Student: A lone tyrosine stands out in the lysine-rich opening stretch of large ribosomal subunit protein uL23. What does this target want from a minibinder?

The target sequence is MKKVAKTISYEGTQLKPIVTEKAVMMIERDNTLTFQTSMKKSKEEIKKEVEEIFEIQIKEIRTLIKNNKKYAYIKLKGDVLAIDIATKLGLM

The 92-residue starting binder is GLPIIVRIAKPGEDIKKVAEKAYEEAERKGYEEPVVVVPRPKDENGKFEIIILGAEGTDEKEVDRILRLLIAFLAISPDDPEKFAEFARSLQ

A model of the two together, with the target as the first chain:
Amino acid sequence: MKKVAKTISYEGTQLKPIVTEKAVMMIERDNTLTFQTSMKKSKEEIKKEVEEIFEIQIKEIRTLIKNNKKYAYIKLKGDVLAIDIATKLGLM
Amino acid sequence: GLPIIVRIAKPGEDIKKVAEKAYEEAERKGYEEPVVVVPRPKDENGKFEIIILGAEGTDEKEVDRILRLLIAFLAISPDDPEKFAEFARSLQ
Repeated sequence: MKKVAKTISYEGTQLKPIVTEKAVMMIERDNTLTFQTSMKKSKEEIKKEVEEIFEIQIKEIRTLIKNNKKYAYIKLKGDVLAIDIATKLGLM
Repeated sequence: GLPIIVRIAKPGEDIKKVAEKAYEEAERKGYEEPVVVVPRPKDENGKFEIIILGAEGTDEKEVDRILRLLIAFLAISPDDPEKFAEFARSLQ
């Protein structure tokens, strides 16, 4: 019996999911996921990484720096539900 | 779902050989169409690698689902092979 192997290398930047009460409400009401990411990543870099990693299309991305941490608010295109992604990853 | 067998590779181990050995053990134990996942601990350069091994023709849609979720989990998890293994086992 032949076996098929796939090797995956990961060197990417961490995307720390934020699951505060407000962030959960944004998942449910605004179809928006919240991540803390690297201070040095641009909107374009974050969008590209998230679209590739989760195989999704992002409708809108906003970033905010607060208390020396960078946050990304990622609104998904309407045919993709943020709650489904969060559930699959064990965040909710 | 497909039976998922996870083995964390020790430093210096050949992860392909670890995967092949684990696959053979799963066959001897009577698992039907097992999927073996072997994470390698993060090296000194920060690179994190995984091998996924299954039989040719195994339910490709399910293997693809598992692969996509493992990639997404790597993006959101710190360098912790044991958390990765726990997540991988939860997918079966």

Tutor: Every structure and outcome here is computed by a model, with no binding measurements behind it. The starting binder, our current lead, has no reliable placement on the target.

Student: The first design makes K47->R in a binder loop and F48->I in strand 3. What happens?

Tutor: Neither old residue has contacts we can trust, and predicted affinity stays about level. The placement remains uncertain, so the edits are dropped.

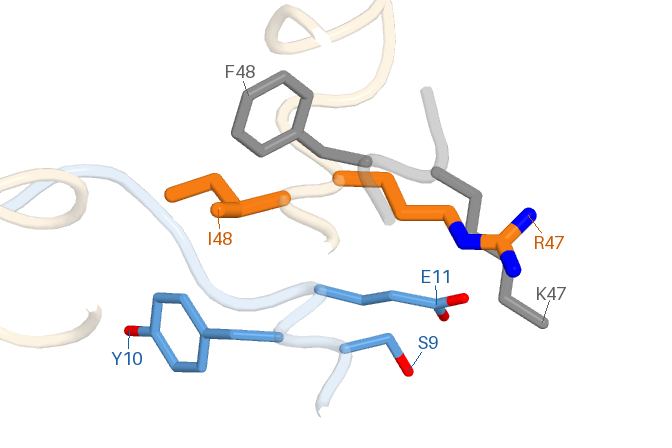
Binder edits K47->R and F48->I, old side chains gray and new ones orange, appear with target S9, Y10 and E11 in blue. Throughout, dashed lines are the polar contacts of just the one model drawn; a bond that most other predictions lack is treated as absent in the text.

Student: What about Y23->M in helix 1 with I76->N in helix 2?

Tutor: Predicted affinity falls. With no dependable pose before or after, contacts cannot explain why.

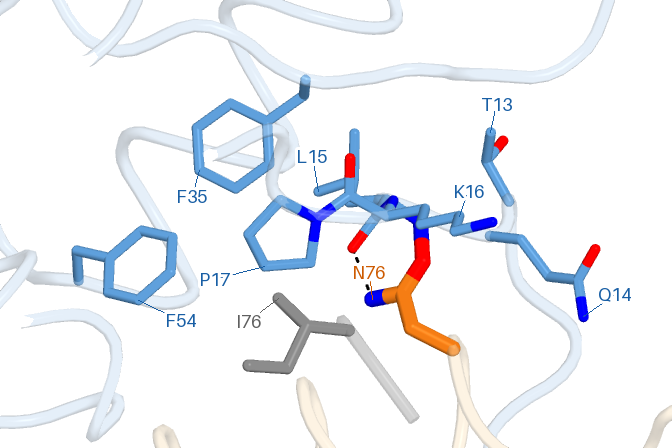
Binder I76->N is shown with target T13 through P17, F35 and F54.

Student: And L69->A in helix 2 with F87->Y in helix 3?

Tutor: The design roughly ties with the current lead and is just as unsettled, so neither edit stays.

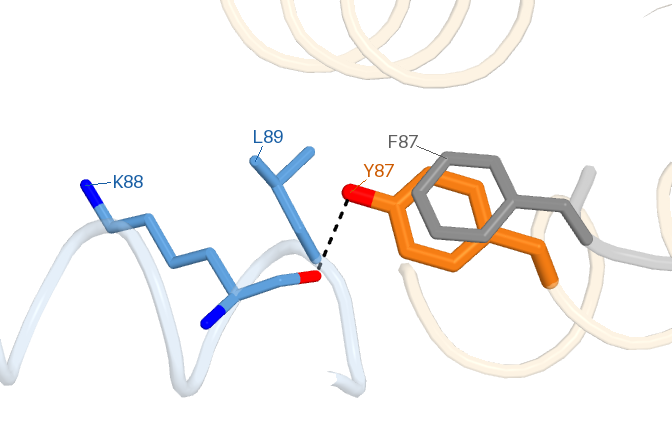
Binder F87->Y appears with target K88 and L89.

Student: Suppose helix 2 gets a larger side chain through A72->I?

Tutor: The score is essentially unchanged, with still no definite pose. The starting binder remains the current lead.

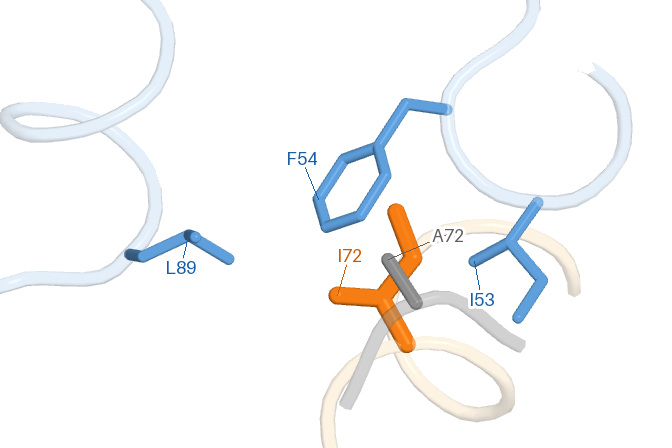
Binder A72->I is drawn with target I53, F54 and L89.

Student: What does I50->V do in strand 3?

Tutor: Predicted affinity rises, and this becomes the current lead. A pose emerges in which binder V50 rests against target I8 and forms a backbone hydrogen bond with it, as paired strands do. Valine is one carbon smaller, which may let the backbones approach.

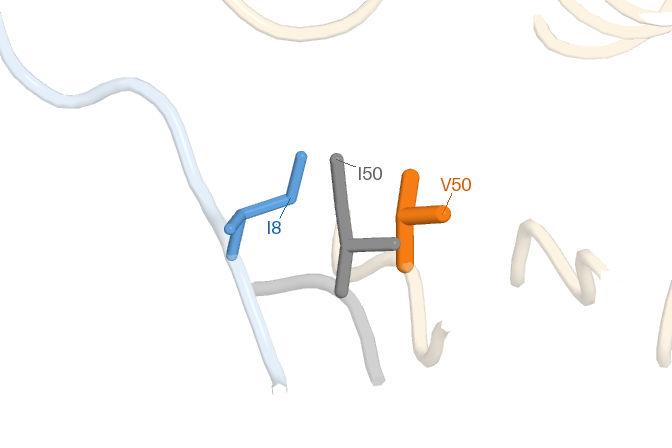
Binder I50->V is shown beside target I8.

Student: How about E56->G in a binder loop?

Tutor: E56 lies against target K2 and V4, with a backbone hydrogen bond to K2. The edited design is inferior by the score. Glycine keeps the bond but loses the packing, and binder I51 leaves target A5. A side chain here probably helps steady the pairing.

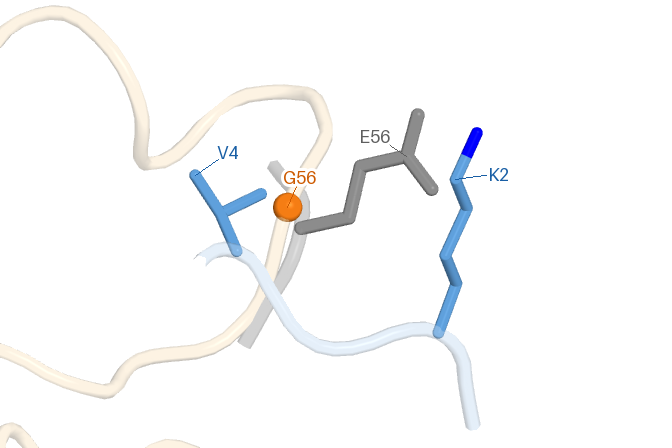
Binder E56->G appears with target K2 and V4.

Student: And E49->S with V50->S, both in strand 3?

Tutor: Binder E49 only grazes target I8 and S9, while V50 holds I8. Predicted affinity rises, and both serines enter the current lead. S50 keeps the bond and packing, and S49 brushes I8. Binder E24 gains a salt bridge to target K3, and binder I52 settles against target K6 and I8. Less bulk may help the strands fit, though neither edit can be credited alone.

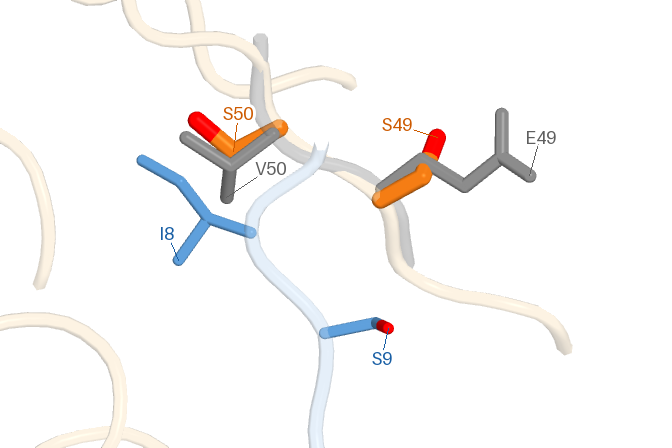
Binder E49->S and V50->S are drawn with target I8 and S9.

Student: What follows from A55->M and E56->I, where strand 3 ends?

Tutor: Binder A55 touches target M1, and E56 holds target K2 and V4. Predicted affinity falls. The pose shifts, with M55 bonding to the backbone of target K6 and I56 meeting target K3 and A5. New bonds reach target S9, E11 and G12, but binder S50 and I52 lose their backbone pairing and E24 its salt bridge. The earlier strand alignment seems preferable.

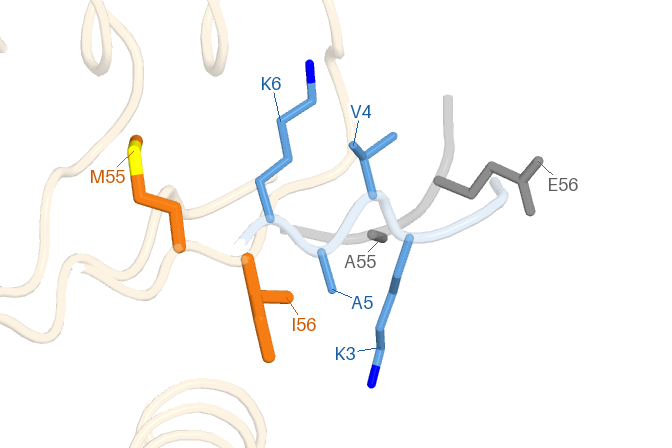
Binder A55->M and E56->I appear with target K3, V4, A5 and K6, the old binder overlaid on the new pose.

Student: What about F48->W in strand 3?

Tutor: F48 has no persistent contact with the target, and the design scores about the same. Tryptophan finds no steady partner either, so it is not kept.

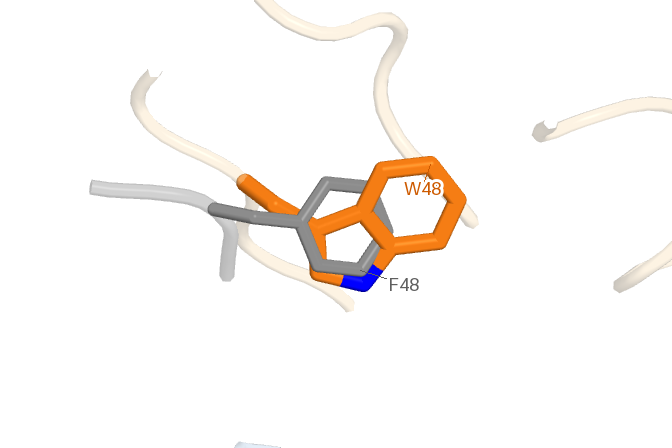
Binder F48->W is shown with no target residue near enough to draw.

Student: And R68->M in helix 2 with F84->L in helix 3?

Tutor: Binder R68 forms a salt bridge with target E55, and F84 leans on target I8. Predicted affinity falls sharply, and the pose becomes unreliable. Methionine cannot pair charges and leucine has less reach than phenylalanine, so either could be responsible.

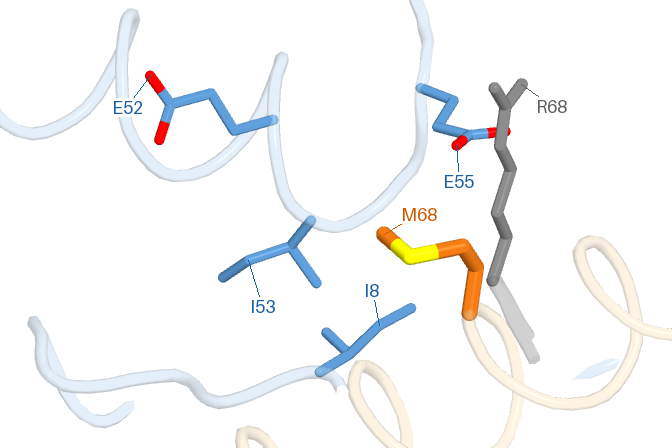
Binder R68->M appears with target I8, E52, I53 and E55.

Student: How do I52->L in strand 3 and F73->A in helix 2 fare?

Tutor: Binder I52 bonds to the backbone of target K6 and packs against K6 and I8, while F73 just skims target L89. The design is far inferior by the score and has no clear placement. Leucine may support the strand less well than beta-branched isoleucine, or losing the ring may loosen the binder's fold.

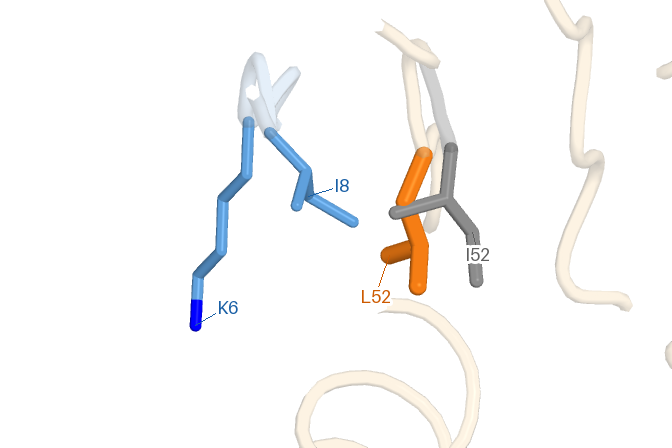
Binder I52->L is drawn with target K6 and I8.

Student: What happens with S50->I alone?

Tutor: S50 sits against target I8, bonded backbone to backbone. Predicted affinity falls steeply. Isoleucine keeps the bond, and binder K47 and F48 gain contacts with target E11 and Y10, but binder I52, L70 and L74 all lose target I8. As the earlier valine result also suggests, bulk here probably crowds the fit around I8.

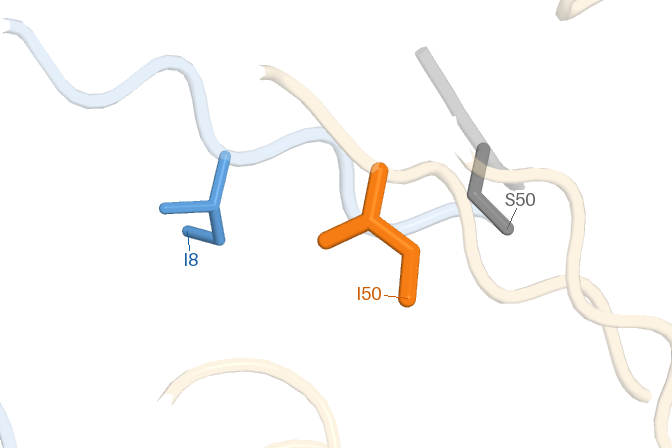
Binder S50->I is shown beside target I8.

Student: And S49->I in strand 3 with L74->V in helix 2?

Tutor: S49 lightly touches target I8, and L74 packs against target I8 and S9. Predicted affinity rises greatly, making this the current lead. I49 grazes target T7, I8 and S9, while V74 meets target Y10. Binder F48 gains a backbone bond to Y10, and binder K47 and L69 reach target E11 and K88, although packing fades between binder I52 and target K6, and binder F84 and target I8. Isoleucine may favor the strand while the shorter valine accommodates the tyrosine ring, but their contributions cannot be separated.

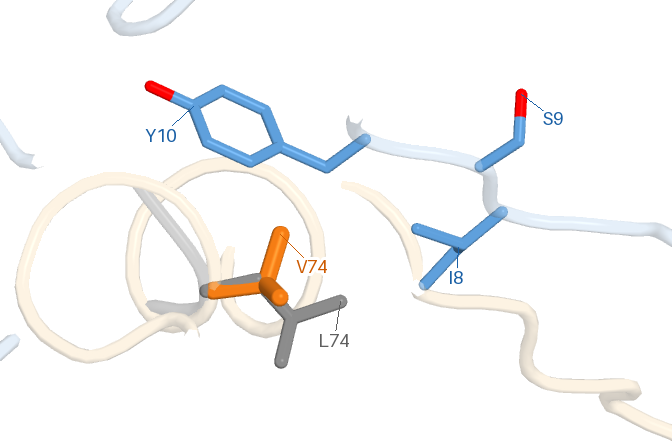
Binder L74->V appears with target I8, S9 and Y10.

Student: What about S77->K in a loop, together with F84->L?

Tutor: Both old residues make only faint contact, S77 with target Q14 and F84 with target I8. The design is much inferior by the score, with no trustworthy pose. Such light contacts do not explain that. Both designs containing F84->L suffer, hinting at a structural role, but it is never tested alone.

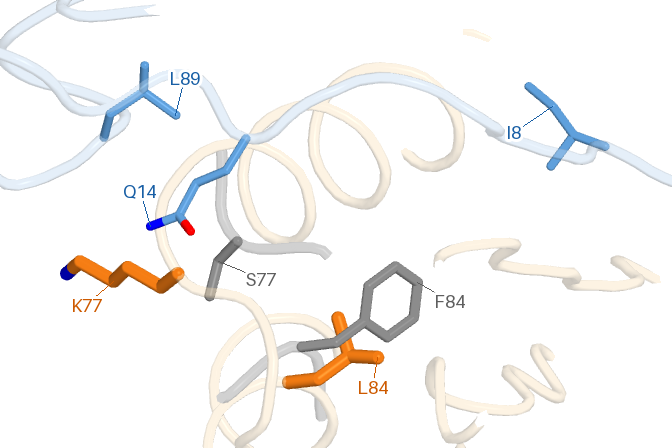
Binder S77->K and F84->L are drawn with target I8, Q14 and L89.

Student: And L53->V in strand 3 with A75->G in helix 2?

Tutor: L53 covers target K3 and A5. A75 nestles against target Y10 and I53 and makes a backbone bond to target L15. Predicted affinity falls a long way, and the placement turns uncertain. Both edits remove nonpolar surface, and glycine may also weaken the helix.

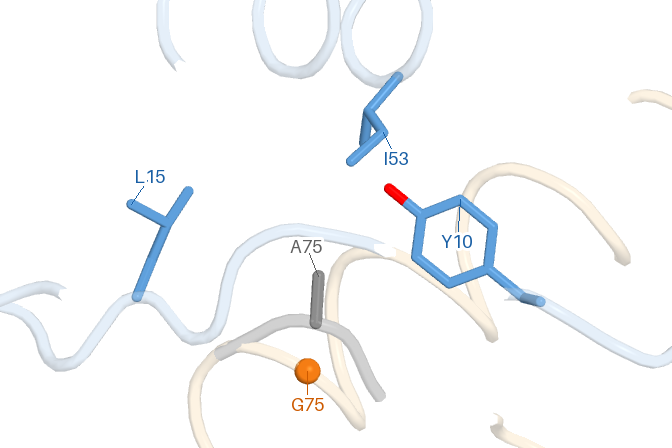
Binder A75->G appears with target Y10, L15 and I53.

Student: What do R68->H and A75->L do in helix 2?

Tutor: R68 pairs with target E55, and A75 occupies that niche by target Y10, L15 and I53. The result is far inferior by the score and lacks a settled pose. Histidine, shorter and mostly neutral, probably cannot keep the salt bridge, and leucine may overfill the niche. Either could account for it.

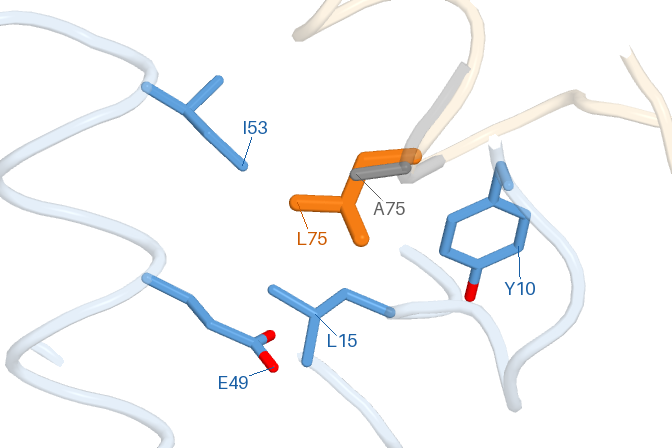
Binder A75->L is shown with target Y10, L15, E49 and I53.

Student: Which design is best overall?

Tutor: The one carrying E49->I, I50->S and L74->V relative to the start. Its predicted affinity is far higher, and its interface is confidently modelled.

Its sequence is GLPIIVRIAKPGEDIKKVAEKAYEEAERKGYEEPVVVVPRPKDENGKFISIILGAEGTDEKEVDRILRLLIAFVAISPDDPEKFAEFARSLQ

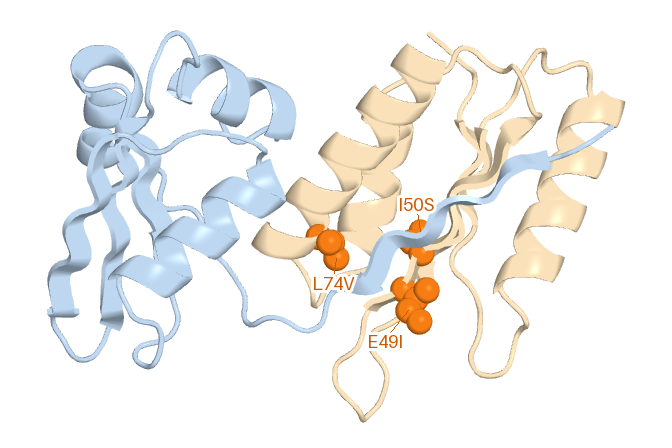
The whole complex shows the target in pale blue and the binder in pale orange, with side chains changed from the start as orange spheres.

Student: So what does this target want?

Tutor: The predictions favor a strand paired along the target's N-terminal stretch, with binder F48, S50, I52, G54 and E56 bonding to the backbone of target Y10, I8, K6, V4 and K2 respectively. Position 50 does best small, and binder E24 offers a negative charge to target K3.

Alongside, they favor a largely nonpolar helix face: binder L67 and I71 on target I8, A72 on target F54, compact V74 and A75 on target Y10, and I76 on target P17 and L89. Binder R68 adds a positive charge opposite target E55.

They disfavor isoleucine at binder position 50 and glycine at 56. On the weaker evidence of paired edits, they also favor keeping alanine at 75 and leaving binder I52, L53, R68 and F84 intact.